Mutating a minibinder against Hypoxic response protein 1

The target is Hypoxic response protein 1 from Bacillota.

Target sequence: MKVRDIMTTSVVSLSVEDTVVKAASIMKEHNVGSVPVCQGSNVVGIITDRDITLKSVASGVNSNSQNVREVMSSDPALGSPDMSLDDASRMMSEQQIRRLPIVENQQLVGIIALGDLAVQPKSDEKAGNALSNISQQSPQQ

Starting binder sequence: HNENSMTREEVKEFLKLLYYFIEQMLARGTMSEEEVKEQLEKLKEYYKRKGFDTEKLFKEIEEEMRQ

A model of the two together, with the target as the first chain:
């Protein structure tokens, strides 16, 4: 089973020029802790609720006019549609991420969440302590 | 400079979003109670230095979020 078989293809994303306030509103509206950031069709980063919280006040930045480029993580972990679920699970565990953007030719084509991996059958593709460990830490994202 | 300044209402609405995030991260285990305490202290100190009435402001936020 491949990531493309279970990934979400209707993905909410942001532009690098969007404000931090817009990013925060999208996270609350969609009940997610992270959002991919794009420049054109290319994924260039990911912004998280932790990024916004920690960076909004630590440097004296005006969050109302600040754009996501200034706050985002600019070297995000990215998956591919042809990736096995085991490899995706391992990457998410190693990178300590709950949502993995899926790209094809640098274009955002999907996203996979820990919850999607946790509900897969216990066949040859989902064996491993890393997947169980991630699932125990996740709330219902 | 005024282009980048936030009004009291803008600050309050943004802080409500940060409170929401902190609650979510605490529930998910991605922020500890000690980190929460540290970040709230930093937020209060930052806005106090900017001239906001942080005692009233944070009390209003906490009351409004209990809804």
């Amino acid at each position: 089973m491949k990531v493309r078989d279970i990934m979400t293809t209707s993905v909410v994303s942001l532009s690098v020029e969007d404000t931090v306030v817009k990013a925060a509103s999208i996270m609350k509206e969609h009940n997610v802790g992270s959002v991919p950031v794009c420049q054109g069709s290319n994924v260039v980063g990911i912004i998280t609720d932790r990024d916004i919280t920690l960076k909004s006040v630590a440097s004296g930045v005006n969050s109302n006019s600040q754009n996501v480029r200034e706050v985002m993580s600019s070297d995000p972990a990215l998956g591919s549609p042809d990736m096995s679920l085991d490899d995706a699970s391992r990457m998410m565990s190693e990178q300590q991420i709950r949502r993995l953007p899926i790209v094809e030719n640098q274009q955002l084509v999907g996203i996979i969440a820990l919850g999607d991996l946790a509900v897969q059958p216990k066949s040859d593709e989902k064996a491993g302590n890393a997947l169980s460990n991630i699932s125990q830490q996740s709330p219902q994202q | 400079h005024n282009e980048n300044s936030m009004t009291r209402e803008e600050v309050k609405e943004f802080l409500k979003l940060l409170y929401y995030f902190i609650e979510q991260m605490l529930a998910r285990g991605t922020m500890s109670e000690e980190e929460v305490k540290e970040q709230l202290e930093k937020l209060k100190e930052y806005y106090k230095r900017k001239g906001f009435d942080t005692e009233k402001l944070f009390k209003e936020i906490e009351e409004e979020m209990r809804q």

All structures and binding outcomes here are computed predictions, not measurements.

1. When it comes to Leu17Tyr/Phe21Gln, predicted binding gets far worse. In the starting design, our template for now, both residues sit on helix 1: Leu17 lies against target Ala24 and Lys28, and Phe21 against target Ala24, Met27, Asp49 and Ile52. The variant cannot be placed reliably. A polar amide probably suits that largely hydrophobic patch poorly, but the pair does not separate the two effects.

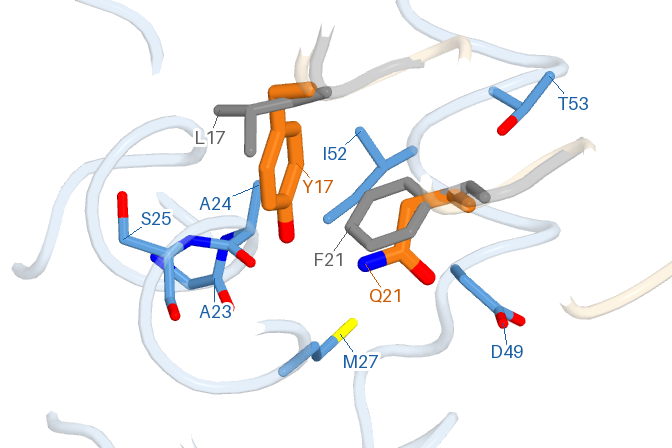
Leu17Tyr/Phe21Gln laid onto the earlier pose near target Ala24, Met27, Asp49 and Ile52, with old side chains gray, new ones orange and target residues blue. Here and below, any dashes link polar atoms that lie close in one sampled model; the text goes by what most predictions agree on, which may be fewer bonds.

2. The Tyr20Glu/Glu35Gly variant is predicted to bind much less tightly than the template. On helix 1, Tyr20 rests on target Lys28 and hydrogen-bonds to target Asn31; glutamate trades this for a salt bridge to the lysine. On helix 2, glycine gives up Glu35's salt bridge to target Arg50 and may also loosen the helix. Either mutation could be responsible.

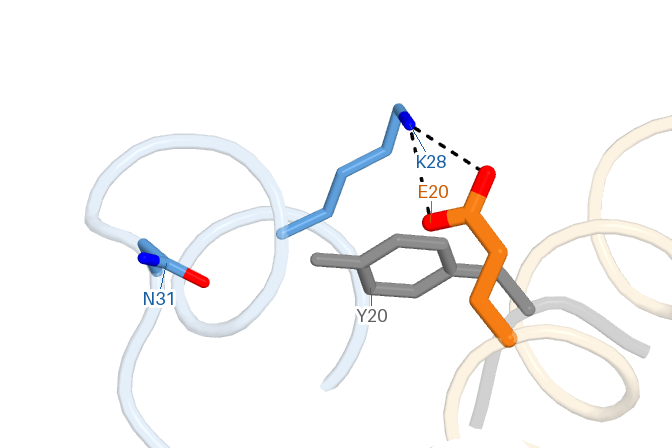
Tyr20Glu beside target Lys28 and Asn31.

3. With Phe14Ile/Phe21Met, the binder is expected to bind less tightly. Phe14, on helix 1, reaches target Val20, Val21, Ile52, Ser56 and Ser63, whereas isoleucine reaches only Val21. Methionine keeps most of Phe21's partners but loses target Met27. Both replacements are hydrophobic, which suggests that size or shape also matters at one site at least.

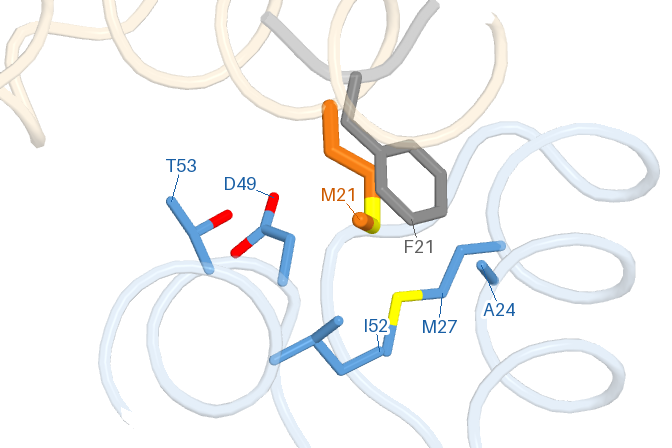
Phe21Met among target Ala24, Met27, Asp49 and Ile52.

4. For Phe21Tyr, predicted binding falls sharply. The only addition is a hydroxyl on the ring that sits against target Ala24, Met27, Asp49 and Ile52, yet no dependable pose emerges. My reading is that this site has little room for the hydroxyl, or cannot repay the cost of stripping its water.

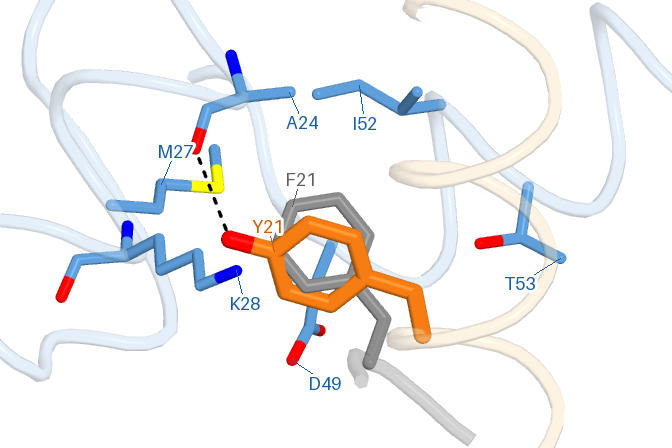
Phe21Tyr with target Ala24, Met27, Asp49 and Ile52.

5. The Met6Ile variant is modelled to bind about as tightly as the template, which stays in place. Met6, in the loop before helix 1, touches target Asn62 and Asn64, and the shorter, branched isoleucine keeps only Asn64. The lost contact seems to be worth little in this pose.

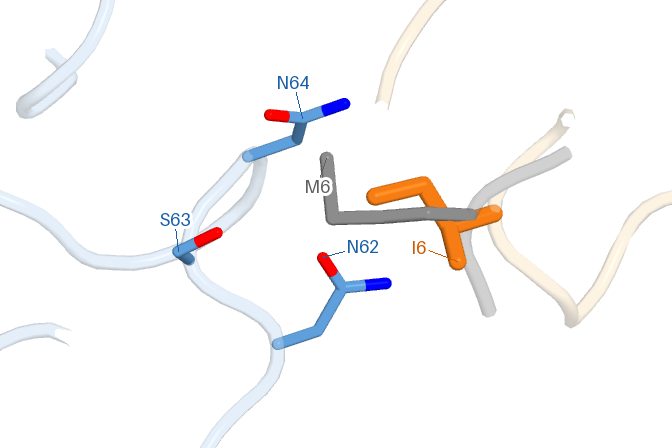
Met6Ile beside target Asn62, Ser63 and Asn64.

6. With Leu43Asn/Tyr47His, both on helix 2, the binder is predicted to hold less tightly. Asparagine still meets target Val57, as Leu43 does, and neither side chain at binder position 47 has a lasting partner. The contacts do not explain the loss, though a polar amide is plausibly a poorer neighbour for valine and a poorer helix former.

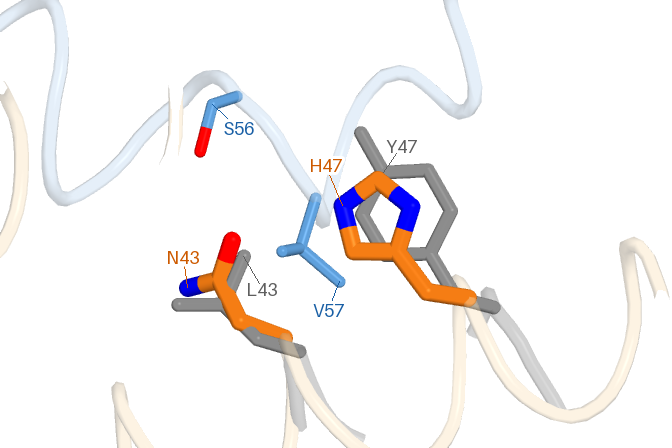
Leu43Asn/Tyr47His with target Ser56 and Val57.

7. When it comes to Leu17Glu/Thr30Asp, computed binding gets worse. Glu17 forms a salt bridge with target Lys28 but gives up leucine's contact with target Ala24. Asp30, in the loop between the binder's helices, keeps the backbone hydrogen bond to target Arg50 and adds a salt bridge to target Arg98. Binder Phe14 also loses target Ile52. New charge pairs evidently do not guarantee a net gain.

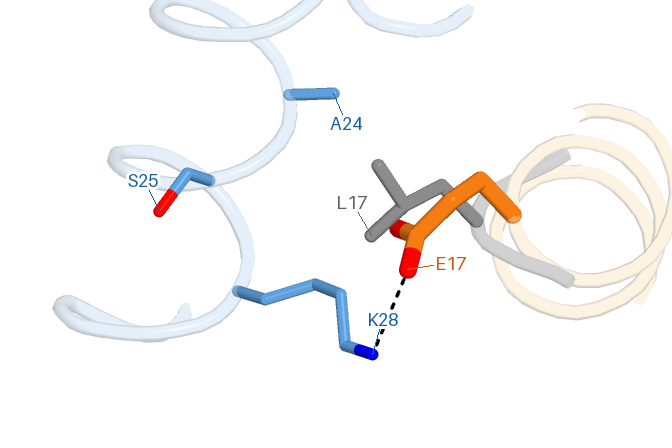
Leu17Glu near target Ala24, Ser25 and Lys28.

8. The Asn4Gln/Glu10Leu variant is predicted to bind more weakly than the template. Asn4, in the binder's opening loop, makes a backbone hydrogen bond to target Asn62, and Glu10 on helix 1 hydrogen-bonds to target Asn64. Gln4 finds no stable partner, Leu10 only grazes target Ser63 and Asn64, and binder Met6 slips off target Asn62. Together the mutations seem to loosen the hold on this polar target loop.

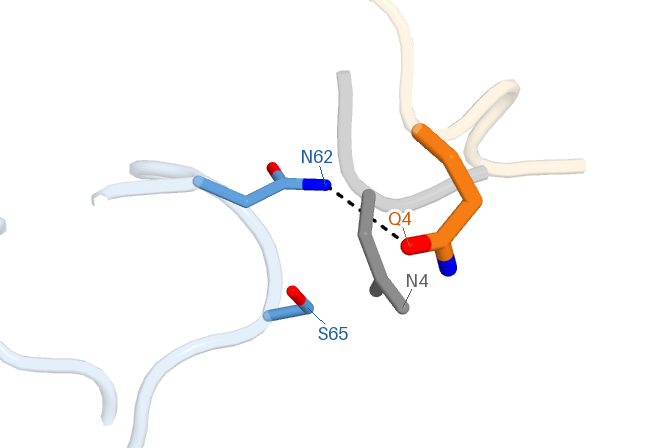
Asn4Gln near target Asn62 and Ser65.

9. With Phe14Met/Arg28Phe, the binder is expected to bind far less tightly. The pair removes the ring lying against target Val20, Val21 and Ile52, along with a helix 1 arginine that forms a salt bridge with target Asp49 while sitting close to the like-charged target Arg98. There is no trustworthy pose for the variant, so I cannot apportion the damage.

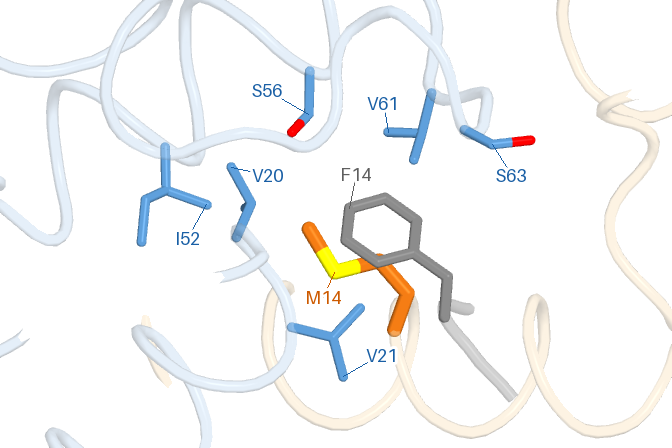
Phe14Met among target Val20, Val21, Ile52 and Ser63.

10. For Phe14Leu/Tyr46Phe, predicted binding stays about where it was, and neither mutation is kept. Leu14 only brushes target Val61 and Ser63. On helix 2, Phe46 still rests on target Gly60 but lacks the hydroxyl that bonded to its backbone. The binder shifts, bringing its Leu18 onto target Ser56 while losing contacts at target Lys28 and Asn31. The ring at binder position 14 thus looks dispensable here, perhaps because the pose adjusts.

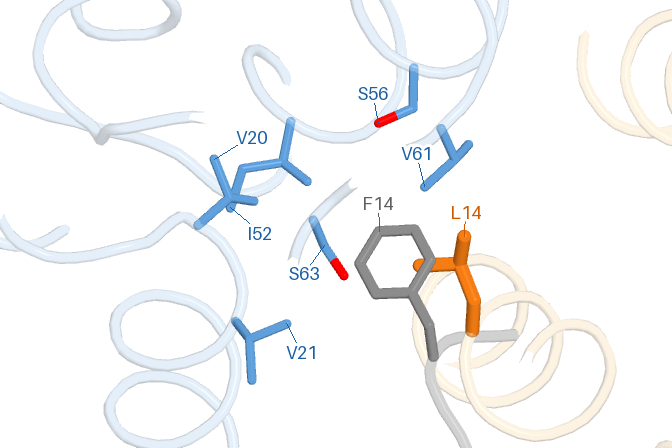
Phe14Leu with target Val20, Val21, Val61 and Ser63.

11. The Met31Phe variant is computed to bind about as well as the template and is not carried forward. In the binder's connecting loop, Met31 skims target Arg50, Thr53 and Leu54, and phenylalanine settles more fully against them. Binder Phe14 meanwhile loses target Ile52, which may cancel the benefit.

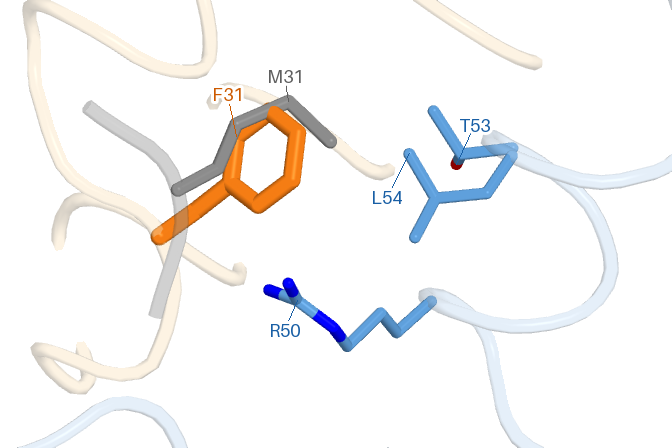
Met31Phe beside target Arg50, Thr53 and Leu54.

12. With Phe21Gln alone, the binder is predicted to bind less tightly. Glutamine keeps target Asp49 but leaves target Ala24, Met27 and Ile52, the nonpolar part of the site, which probably accounts for the loss. The drop is smaller than in variant 1, implying that Leu17Tyr adds harm in that pairing.

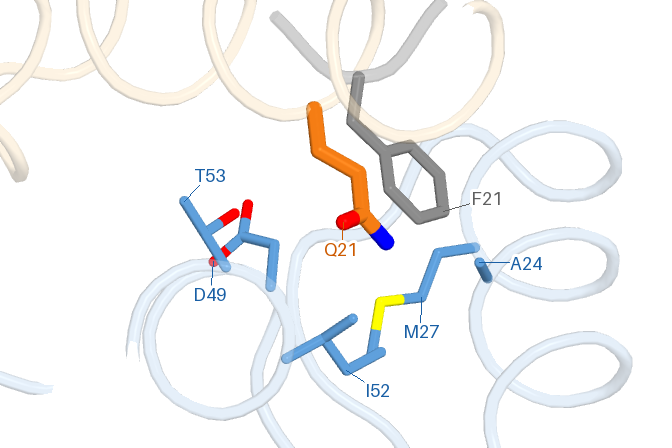
Phe21Gln among target Ala24, Met27, Asp49 and Ile52.

13. When it comes to Thr30Asp alone, predicted binding gets better, and this variant becomes the template. The loop residue keeps its backbone hydrogen bond to target Arg50 and gains a salt bridge with target Arg98. A carboxylate may also ease the repulsion between that arginine and binder Arg28. The loss in variant 7 now points to Leu17Glu, perhaps because it brings a charge near target Ala24.

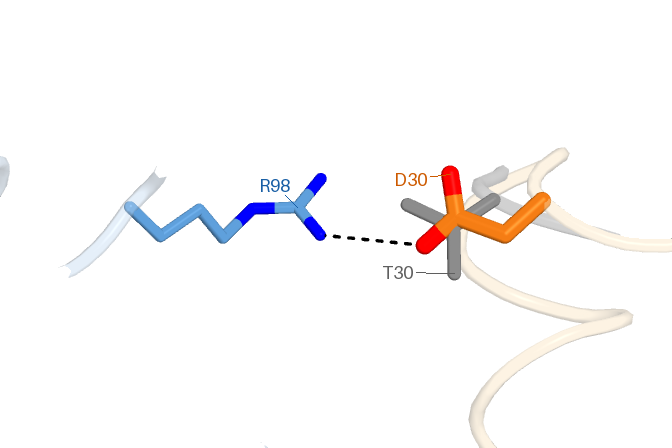
Thr30Asp with target Arg98.

14. The Leu18Tyr variant is modelled to bind far less tightly than the template. Leu18, on helix 1, makes only glancing contact with target Ile52, Thr53 and Ser56. Tyrosine lies against that threonine and hydrogen-bonds to its backbone, but binder Phe14, Tyr20 and Ile22 lose interactions with target Ile52, Asn31 and Thr53, respectively. The larger ring seems to wedge its neighbours away from the surface.

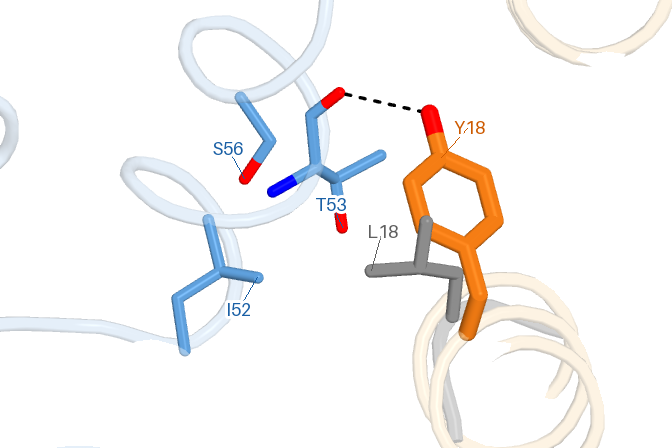
Leu18Tyr beside target Ile52, Thr53 and Ser56.

15. With Phe14Trp/Leu17Ser, the binder is expected to bind about as tightly, so the template stands. Tryptophan retains target Val20, Val21 and Ile52, extends to target Ala24 and hydrogen-bonds to target Ser63. Serine exchanges leucine's packing against target Ala24, Ser25 and Lys28 for a hydrogen bond to the lysine. A gain may offset a loss, or both mutations may be neutral.

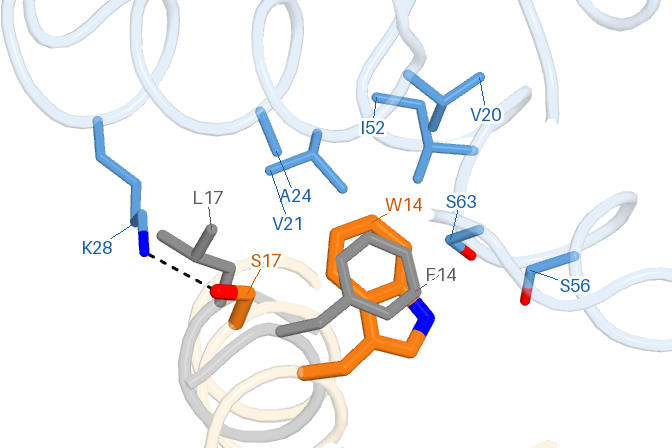
Phe14Trp/Leu17Ser with target Val20, Val21, Ala24, Lys28, Ile52 and Ser63.

16. For Tyr20Trp/Tyr46Ile, predicted binding gets far better, and both mutations join Thr30Asp in the template. Trp20 gives up tyrosine's hydrogen bond to target Asn31 but spreads across target Met27, Lys28 and Asn31. Tyr46, which in the outgoing template hydrogen-bonds to target Asn62, gives way to an isoleucine against target Ser59 and Gly60. The binder's opening loop also resettles: Asn4 and Met6 pair backbone to backbone with target Asn64 and Asn62, and Met6 reaches target Val21. Hydrogen bonds from binder Glu10 and Asp30 are lost. The broader ring and the backbone pairing could both contribute, and neither mutation can be credited alone.

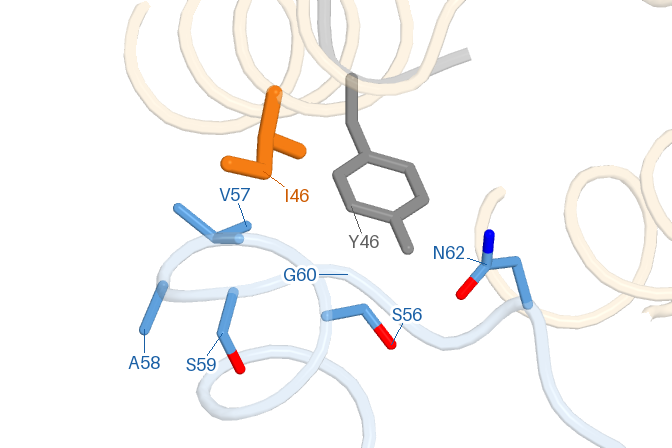
Tyr46Ile near target Ser59, Gly60 and Asn62.

17. The Trp20Ala variant is predicted to bind much more weakly than the template. Alanine cannot span target Met27, Lys28 and Asn31 as the indole does, and it makes no persistent contact. The opening loop partly lets go too, with binder Asn4 losing target Asn64 and Ser65, and binder Met6 losing target Val21. Trp20 therefore seems to support the wider pose, although this does not tell us what Ile46 contributes.

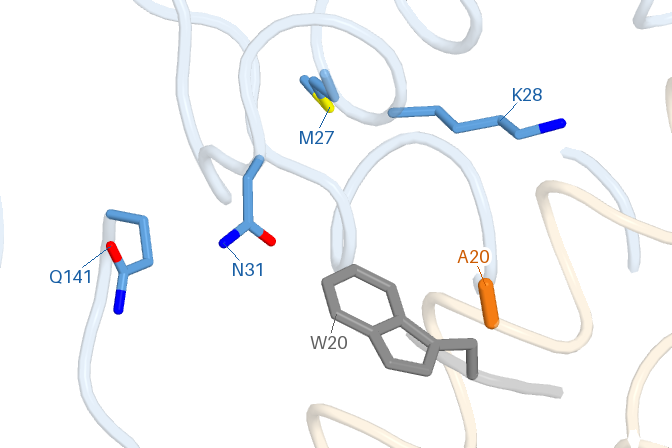
Trp20Ala beside target Met27, Lys28 and Asn31.

18. With Leu17Phe, the binder is computed to bind about as tightly, and leucine stays. The ring meets the same target residues, Ala24, Ser25 and Lys28. Elsewhere, binder Leu18 gains target Ile52, while binder Asn4, Phe14 and Tyr47 each lose some packing. The extra bulk seems to be accommodated without any net benefit.

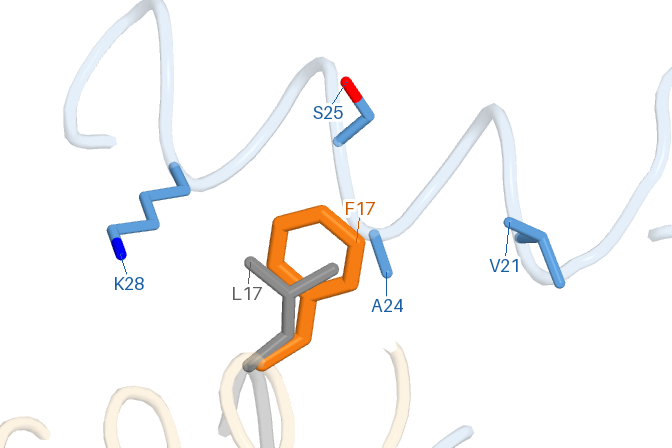
Leu17Phe near target Val21, Ala24, Ser25 and Lys28.

The best design overall is variant 16, which carries Tyr20Trp/Thr30Asp/Tyr46Ile. It is predicted to bind far better than the starting design, and its interface is modelled with confidence.

Final binder sequence: HNENSMTREEVKEFLKLLYWFIEQMLARGDMSEEEVKEQLEKLKEIYKRKGFDTEKLFKEIEEEMRQ

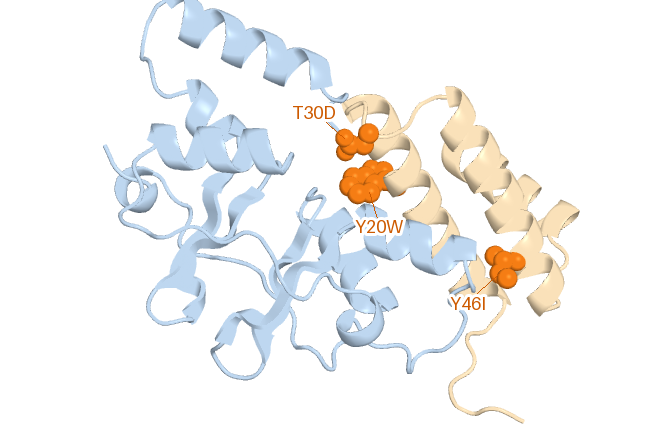
The whole final complex, with the target pale blue, the binder pale orange and the side chains that differ from the start as orange spheres.

For this target, the predictions favor a binder helix carrying aromatic anchors at positions 20 and 21. Position 21 does best as phenylalanine, against target Ala24, Met27, Asp49 and Ile52; glutamine and even tyrosine weaken predicted binding. Position 20 does best with a broad ring, tryptophan, across target Met27, Lys28 and Asn31, in company with binder Ile46 against target Ser59 and Gly60. In the connecting loop, they favor aspartate at position 30, facing target Arg98.

Around these anchors, the favored design keeps binder Arg28 paired with target Asp49, nonpolar Ile22 and Met25 against target Thr53, Leu43 against target Val57, and the opening loop bonded to the backbone of target Asn62 and Asn64. None of these interactions is tested in isolation. Binder positions 14 and 17 are hydrophobic in that design but allow some latitude: leucine or tryptophan at 14 and serine at 17 are tolerated in particular pairings, as is phenylalanine alone at 17.

The predictions argue against polar groups at binder position 21, truncation at 20, glutamate and probably tyrosine at 17, and a bulky tyrosine at 18. They also caution against judging a mutation by its new salt bridge or hydrogen bond before checking what packing is lost around it.